User: How does a minibinder grip a patch of greasy methionines and leucines mixed with polar side chains and loop backbone? The target is YmgD from Roseobacteraceae.

Target: MHNIIKIAAVAAVALTASSASAQMDAEMSRILDAAMPYMHHSCESVLANYGEDENQVAEIVRLMVAVSLFNREYNIEAMFPDETERATLKDKFTAALEEKCEADPNTLLAGAVDAAVEDAVH

Starting binder: QSFSLAGFSREELESFLEVIRKVAKREGRSEQEVLKEFKEFFAEGGNSRFFQNLILAAQQEIHEEQ

Structure prediction before any mutation:
């Protein structure tokens, strides 16, 4: 359970990385190719394999956030232009991801991240 | 059909199928059940034709295996 807290803390950093507004297919392919090696991980298995490396866990979550934002066509900077709003967004995402991963540590991390993005923006 | 709008490569499809197989093996679930989970968060929730087409291609490959 303490390891799920590491995912949540790292997730706050992931939402500060601005999502690219790059060209659709080329950028999506680049993001997916980078995320693909990790797409089989659950919340629990990513920590089991990478939990000792906070920077690696942060990068994995950041990649999955990028997949979610691109797939949903969200532009966080346009949707939340106020920095205070973006700070609140980061807190909401972190709490949502932690909740989903604690509720079911075997859930696919990519799915938990996507659901947490949705919770945070709404 | 899928090539002009899809944007994914054959290598990306094969990698995604391997992701599905890894999850299925780890959890003792069918590949169809795992694909349904990916479909729920990528294709049904999203707006991107890239993922919609990737999911359809993976579905076809898994069905042909049955």
């Amino acid at each position: 359970m303490h390891n799920i807290i590491k995912i949540a803390a790292v997730a706050a950093v992931a939402l500060t990385a601005s999502s690219a507004s790059a060209q659709m297919d080329a950028e999506m392919s680049r993001i997916l190719d980078a995320a693909m090696p990790y797409m089989h991980h659950s919340c629990e298995s990513v920590l089991a394999n990478y939990g000792e490396d906070e920077n690696q866990v942060a990068e994995i979550v950041r990649l999955m956030v990028a997949v979610s934002l691109f797939n949903r066509e969200y532009n966080i900077e346009a949707m939340f232009p106020d920095e205070t709003e973006r700070a609140t967004l980061k807190d909401k995402f972190t709490a949502a991801l932690e909740e989903k991963c604690e509720a079911d540590p075997n859930t696919l991390l990519a799915g938990a991240v996507d659901a947490a993005v949705e919770d945070a923006v709404h | 059909q899928s090539f002009s709008l899809a944007g994914f490569s054959r290598e990306e499809l094969e990698s995604f199928l391997e992701v599905i197989r890894k999850v299925a093996k780890r959890e003792g679930r069918s590949e169809q059940e795992v694909l349904k989970e990916f479909k729920e968060f990528f294709a049904e929730g999203g707006n991107s034709r890239f993922f919609q087409n990737l999911i359809l291609a993976a579905q076809q490959e898994i069905h042909e295996e049955q």

Advisor: It must cover the grease while giving buried polar groups hydrogen-bond partners. All structures here are computed, and every outcome comes from comparing predicted interfaces, not from measurement. Each mutant is compared with the template, the best binder so far.

User: The first mutant takes binder glutamate 11 to glutamine, glutamate 27 to glutamine and glycine 45 to alanine. Glu11 has no steady contact, Glu27 grazes target Asn106, and Gly45 hydrogen-bonds through backbone to target Arg72. Should I expect a boost in binding?

Advisor: Yes, a boost is predicted, and this becomes the template. Gln27 lies against target Asn106 and bonds to its backbone, perhaps because an amide can donate where a carboxylate cannot. Both binder bonds to Arg72 disappear, while binder Phe41 gains a backbone bond to target Asn71. No single substitution can claim the credit.

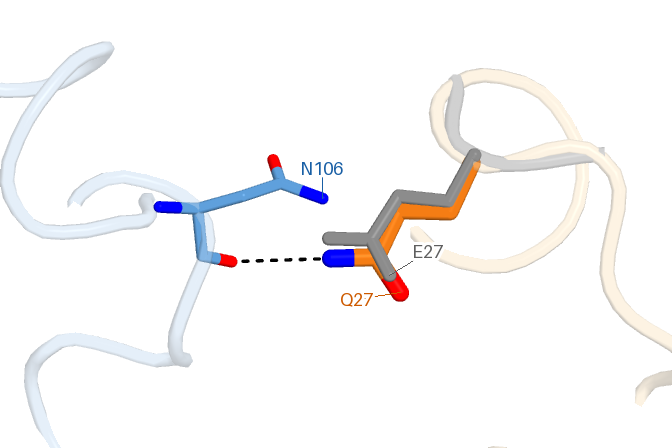
Glutamate 27 to glutamine beside target Asn106, with the old side chain gray, the new orange and the target blue. These views use one predicted model apiece and draw its polar contacts as dashes; the text counts only contacts that most of the models share.

User: Next come arginine 26 to leucine, glutamine 27 to asparagine, phenylalanine 41 to valine and serine 48 to histidine. Arg26 bonds to target His40's backbone, and Phe41, on helix 2, covers target Leu108, Ala110, Gly111 and Asp114. Gln27 and Ser48 hold target Asn106 and Asn71. Does binding drop?

Advisor: Yes, predicted binding drops sharply. The His40 and Asn106 bonds vanish, and Val41 reaches only Gly111 and Asp114. His48 adds contacts with target Asp25 and Met28, apparently too little compensation.

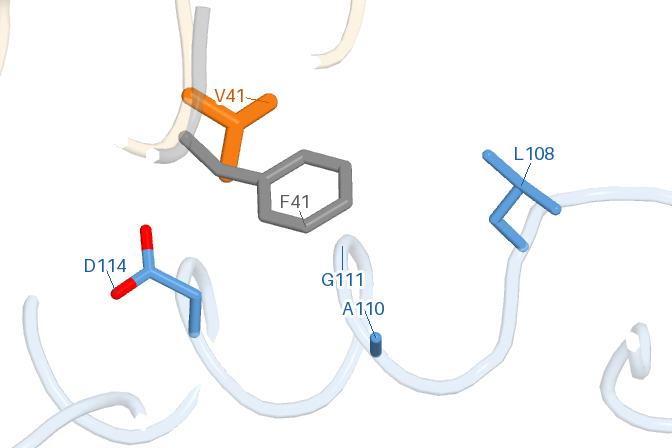
Phenylalanine 41 to valine, with target Leu108, Ala110, Gly111 and Asp114.

User: Take glutamate 12 to glutamine, arginine 26 to methionine, phenylalanine 41 to leucine and phenylalanine 42 to valine. Glu12 bonds to target Ser29 near Asp33, and Phe42 touches target Met39 and Val67, while Arg26 and Phe41 sit as before. How does binding change?

Advisor: It erodes badly in the prediction, leaving no reliable placement. Shrinking two neighboring rings and removing arginine's hydrogen-bond donors may outweigh any relief of repulsion from Asp33.

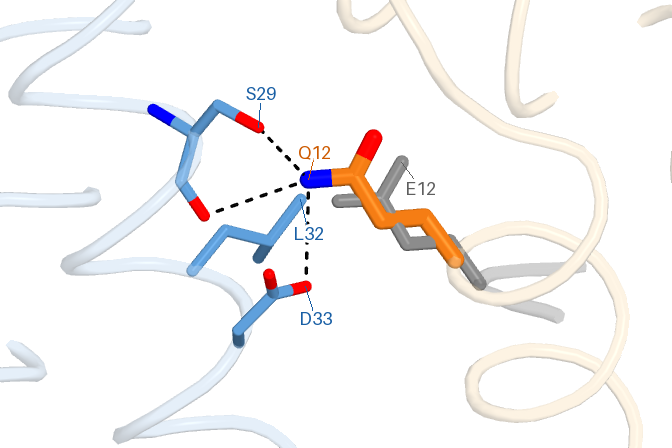
Glutamate 12 to glutamine, with target Ser29, Leu32 and Asp33.

User: Tag this mutant better, worse or tie: phenylalanine 16 to tryptophan, phenylalanine 41 to leucine and phenylalanine 51 to tyrosine. Phe16 rests on target Met36, Phe41 on the Leu108 patch, and Phe51 on target Met28, Leu32, Val67 and Asn71.

Advisor: Much worse, as modelled, with the docking uncertain. The larger rings may crowd their sites, and leucine may cover less than Phe41.

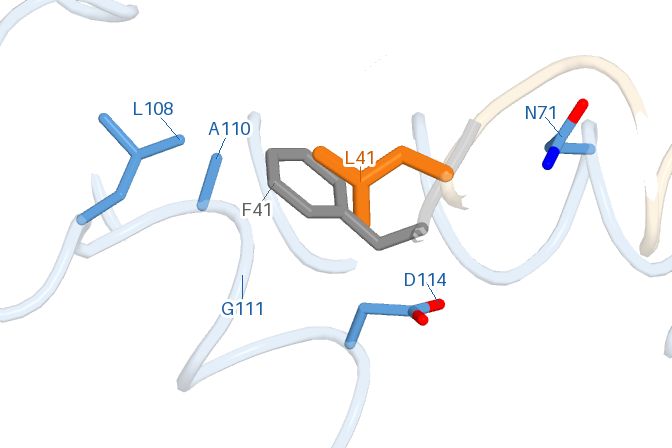
Phenylalanine 41 to leucine, with target Asn71, Leu108, Ala110, Gly111 and Asp114.

User: Now lysine 22 to isoleucine, phenylalanine 42 to leucine, asparagine 47 to lysine and phenylalanine 51 to valine. Lys22 touches target His40, Asn47 pairs backbones with target Asn71, and the rings share target Val67. Should I expect stronger binding?

Advisor: Yes, a gain is likely, and these substitutions enter the template. Ile22 keeps His40, Leu42 and Lys47 keep backbone bonds to Asn71, and Lys47 meets target Glu73. Val51 retains target Met28 and Asn71. Greasy contacts with target Leu32 and Val67 are lost, as is Phe41's backbone bond, so contacts explain little. Lysine's charge near Glu73 may help.

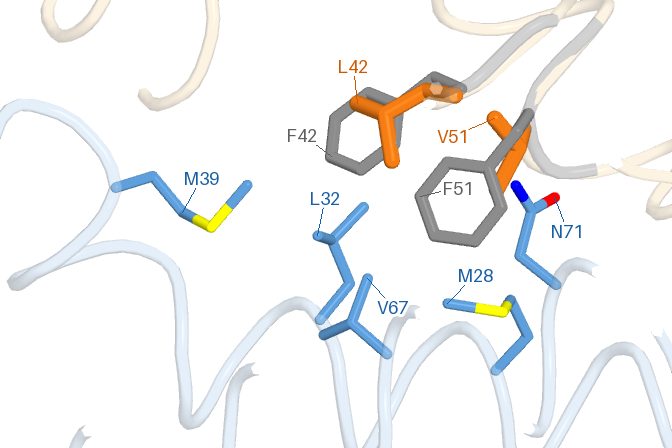
Phenylalanine 51 to valine and phenylalanine 42 to leucine, with target Met28, Leu32, Met39, Val67 and Asn71.

User: Judge glutamate 12 to asparagine, serine 15 to alanine and serine 30 to threonine. On helix 1, Glu12 bonds to target Ser29 and Ser15 touches target Met36; Ser30 has no steady partner. Does binding drop?

Advisor: Yes, a drop is predicted. Asn12 bonds to target Asp33 instead, Ala15 only brushes Met36, and Thr30 remains unengaged. Easing the charge clash with Asp33 apparently doesn't offset the losses.

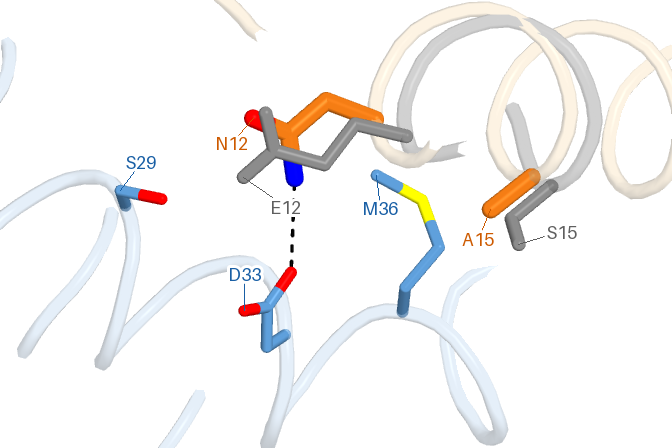
Glutamate 12 to asparagine and serine 15 to alanine, with target Ser29, Asp33 and Met36.

User: What happens with glutamate 12 to asparagine and serine 15 to alanine, from those same contacts, plus alanine 57 to valine, away from the interface?

Advisor: Predicted binding erodes again. Asn12 and Ala15 behave as before, and Val57 finds no partner. The repeat implicates the shared pair without separating them.

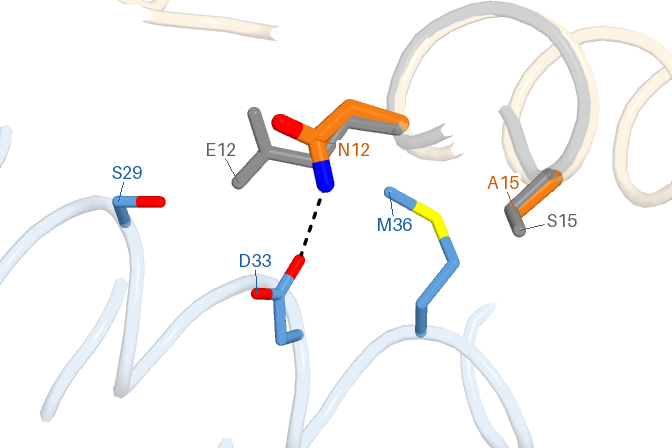
Glutamate 12 to asparagine and serine 15 to alanine near target Ser29, Asp33 and Met36.

User: Consider glutamine 27 to leucine, phenylalanine 38 to valine, serine 48 to asparagine and valine 51 to threonine. Gln27 holds target Asn106, Phe38 bridges target Met39 and Leu108, and the others touch target Met28 and Asn71. Better, worse or tie?

Advisor: Far worse, by prediction. Leu27 loses the hydrogen bond, and Val38 hardly reaches Leu108. Asn48 keeps its contacts and Thr51 adds a bond to Asn71, so the damage probably lies with the first two.

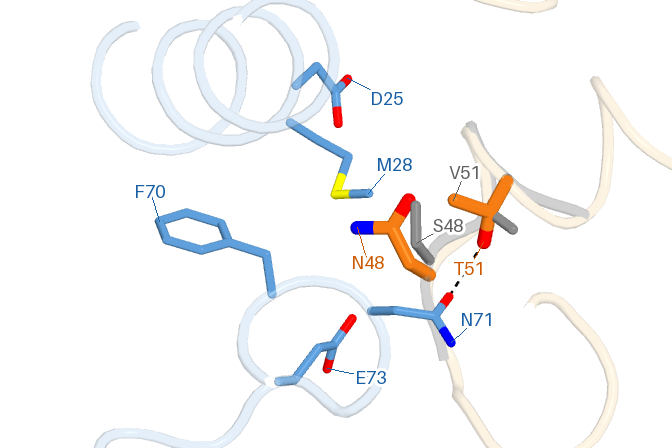
Serine 48 to asparagine and valine 51 to threonine, with target Asp25, Met28, Phe70, Asn71 and Glu73.

User: Try arginine 26 to lysine, glutamine 27 to proline, lysine 47 to leucine and serine 48 to aspartate. The first two bond to target backbone at His40 and Asn106, the loop pair at Asn71. Should I expect a boost?

Advisor: No, expect a steep decline, with no dependable complex. Proline may distort helix 1, and the loop turns more negative near target Glu73.

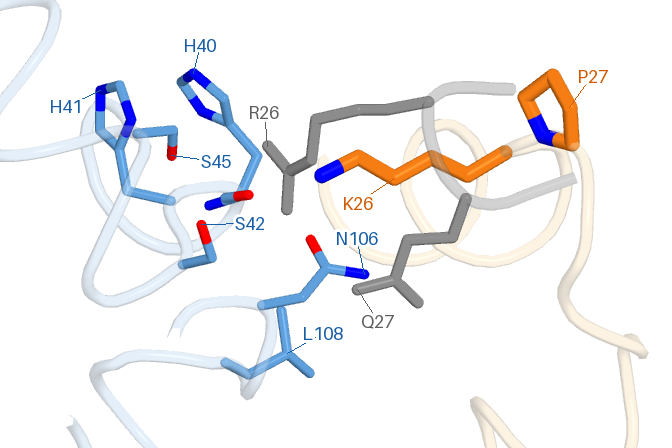
Arginine 26 to lysine and glutamine 27 to proline, overlaid on the template's pose by target His40, Asn106 and Leu108.

User: Judge serine 15 to glutamine, glutamate 37 to leucine, phenylalanine 41 to asparagine and leucine 42 to aspartate. Ser15 touches target Met36, Glu37 and Phe41 touch target Leu108, and Leu42 bonds to target Asn71. Does binding fall?

Advisor: Yes, predicted binding falls steeply, and the binder's position is unclear. Polar groups at 41 and 42 would probably shed water without finding enough partners.

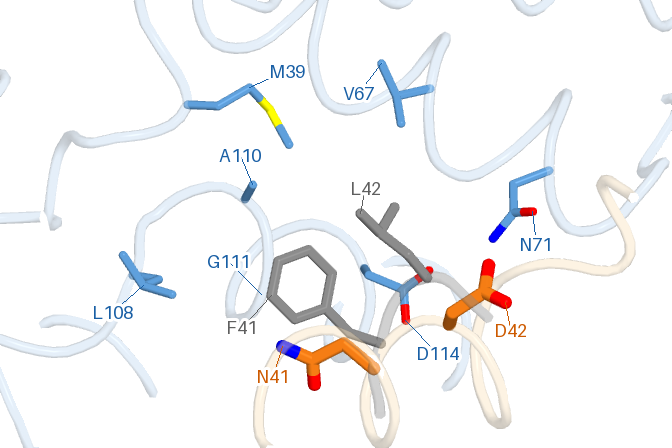
Phenylalanine 41 to asparagine and leucine 42 to aspartate, overlaid on the template's pose by target Met39, Asn71 and Leu108.

User: Explain glutamine 27 to arginine, phenylalanine 38 to tyrosine, phenylalanine 41 to serine and alanine 45 to arginine. Gln27 holds target Asn106, both rings touch target Leu108, and Ala45 skims target Arg72 and Asp114.

Advisor: They severely erode modelled binding, and no trustworthy arrangement emerges. Serine likely leaves the Leu108 patch uncovered, while tyrosine may bury a hydroxyl.

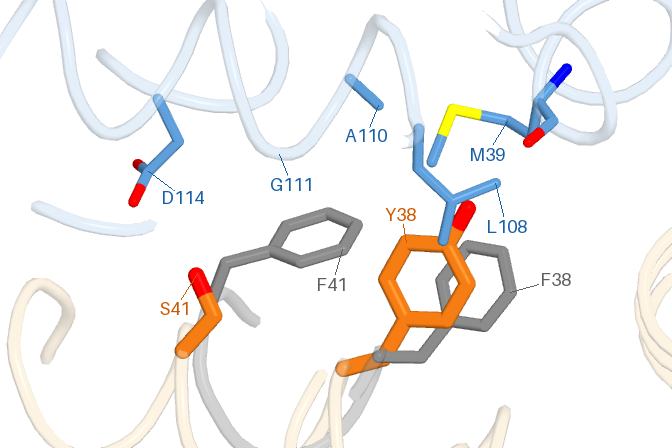
Phenylalanine 41 to serine and phenylalanine 38 to tyrosine, overlaid on the template's pose by target Met39, Leu108 and Ala110.

User: Tag serine 15 to alanine, lysine 25 to glutamate and glutamine 52 to arginine. Only Ser15 has a steady contact, with target Met36.

Advisor: Much worse, computationally. The binder shifts, Ala15 leaves Met36, and binder Gln27 no longer lies against target Asn106. Neither new charge finds a partner, and these contacts hardly explain so large a fall.

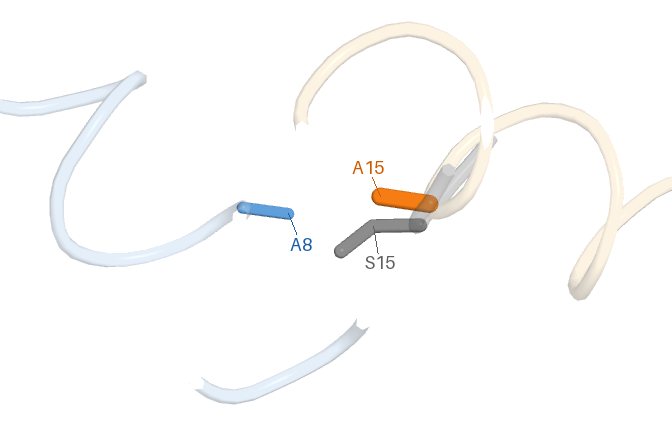
Serine 15 to alanine near target Ala8, with the old binder overlaid on the new pose.

User: Take serine 15 to alanine, phenylalanine 16 to valine, isoleucine 22 to tryptophan and phenylalanine 50 to tyrosine. The first two touch target Met36, Ile22 meets target His40, and Phe50 covers target Asp25, Met28 and Ser29. Is a boost likely?

Advisor: No, expect a large decline and no credible docking. Trimming two side chains over Met36 may loosen helix 1, though any of the four could contribute.

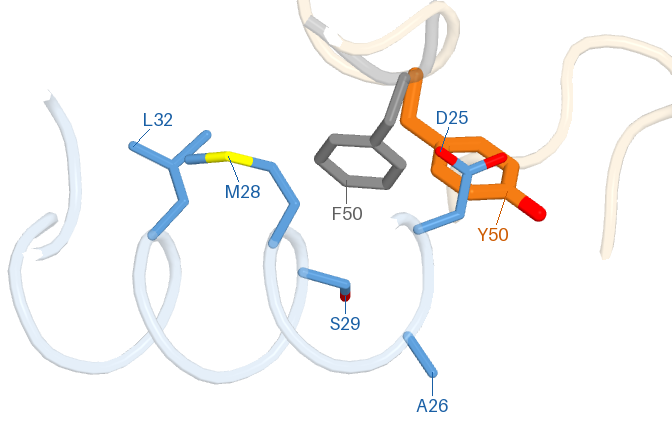
Phenylalanine 50 to tyrosine, overlaid on the template's pose by target Asp25, Met28, Ser29 and Leu32.

User: Now glutamate 37 to valine, phenylalanine 41 to histidine, lysine 47 to serine and serine 48 to isoleucine. The first pair touches target Leu108, the second target Asn71. Does binding drop?

Advisor: Yes, heavily in the prediction, with placement unresolved. Histidine may be too polar for the patch, and branched isoleucine may strain the loop.

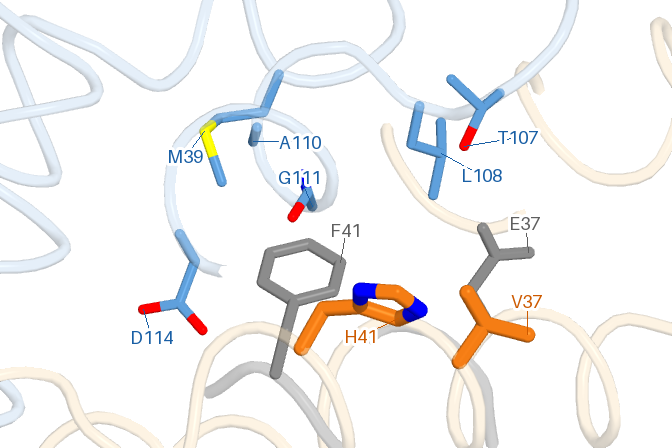
Phenylalanine 41 to histidine and glutamate 37 to valine, overlaid on the template's pose by target Leu108, Ala110 and Gly111.

User: What about phenylalanine 16 to arginine, glutamate 37 to aspartate, phenylalanine 41 to histidine and valine 51 to aspartate? Phe16 contacts target Met36, Glu37 and Phe41 target Leu108, and Val51 target Met28.

Advisor: Predicted binding erodes drastically, without a convincing complex. Pressing charges against two methionines is probably costly.

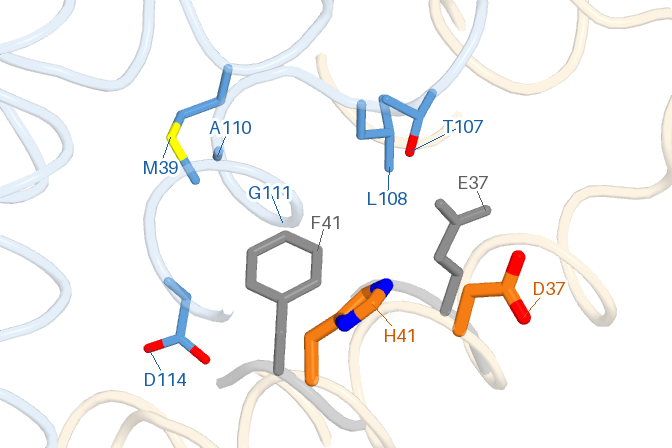
Phenylalanine 41 to histidine and glutamate 37 to aspartate, overlaid on the template's pose by target Leu108, Ala110 and Gly111.

User: Tag phenylalanine 16 to isoleucine, valine 23 to alanine and phenylalanine 38 to isoleucine. They touch, respectively, target Met36, His40 plus Leu108, and Met39 plus Leu108.

Advisor: Far worse, as computed. Ile16 keeps Met36, but Ala23 loses Leu108, Ile38 loses Met39, and binder Arg26's bond to His40 disappears. Size seems to matter here as well as greasiness.

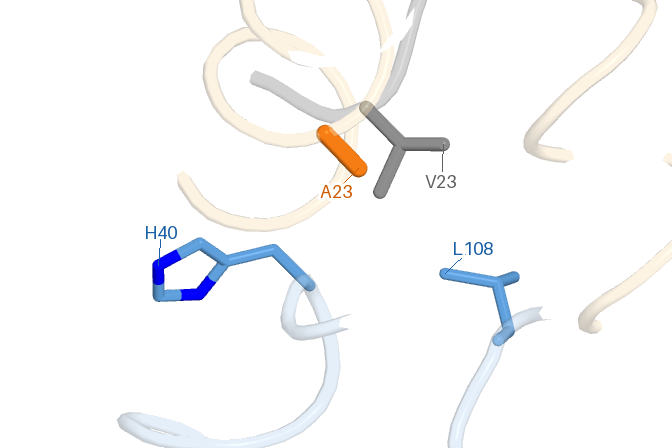
Valine 23 to alanine, with target His40 and Leu108.

User: Consider alanine 6 to glutamate, phenylalanine 41 to tryptophan and phenylalanine 50 to glutamine. Ala6 grazes target Asp25, Phe41 covers the Leu108 patch, and Phe50 lies over target Met28. Should I expect a boost?

Advisor: No, expect a major decline, with the docking in doubt. Tryptophan may not fit, glutamine surrenders greasy surface, and glutamate may repel Asp25.

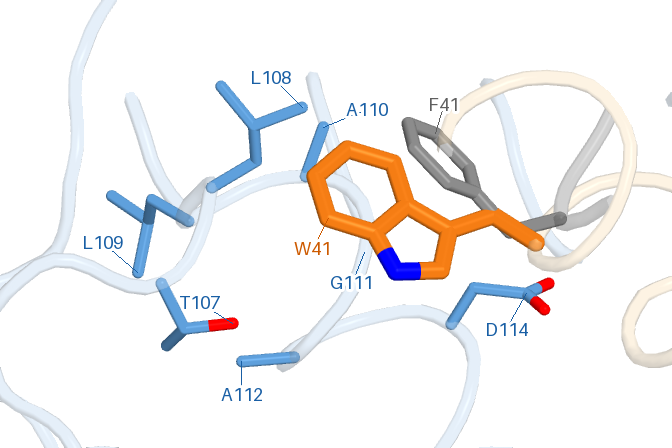
Phenylalanine 41 to tryptophan, overlaid on the template's pose by target Leu108, Ala110, Gly111 and Asp114.

User: Which design is best overall?

Advisor: The fifth mutant, which also carries the first mutant's substitutions. Its predicted interface is confident and far better than the start's.

Final binder: QSFSLAGFSRQELESFLEVIRIVAKRQGRSEQEVLKEFKEFLAEAGKSRFVQNLILAAQQEIHEEQ

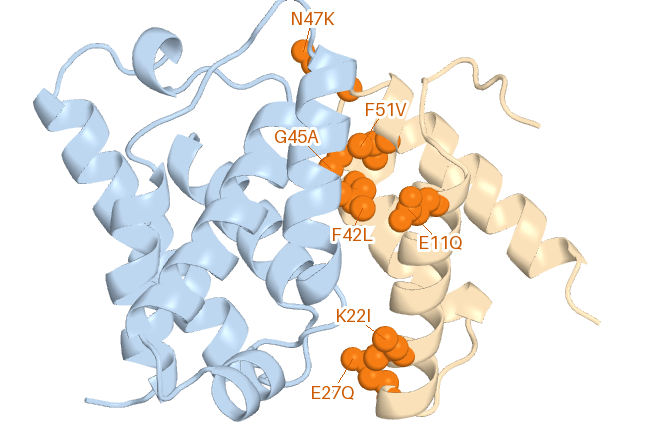
The final complex, with the target pale blue, the binder pale orange and changed side chains as orange spheres.

User: What does this target want from a binder?

Advisor: The predictions favor a greasy center: binder Phe16 and Val19 over target Met36, Val23 and Phe38 against target Leu108, Phe41 across target Leu108, Ala110 and Gly111, and Phe50 by target Met28. Every mutant replacing Phe41 fares far worse, though none changes it alone. Smaller aliphatic side chains suffice at binder positions 42 and 51.

Around that center, they favor hydrogen bonds to target backbone: binder Arg26 to His40, Gln27 to Asn106, and the Lys47 and Ser48 backbone to Asn71. They also favor keeping binder Glu12 and Ser15. They disfavor shrinking the side chains around Leu108 or putting charges on the greasy surface, although grouped substitutions leave each individual preference an inference.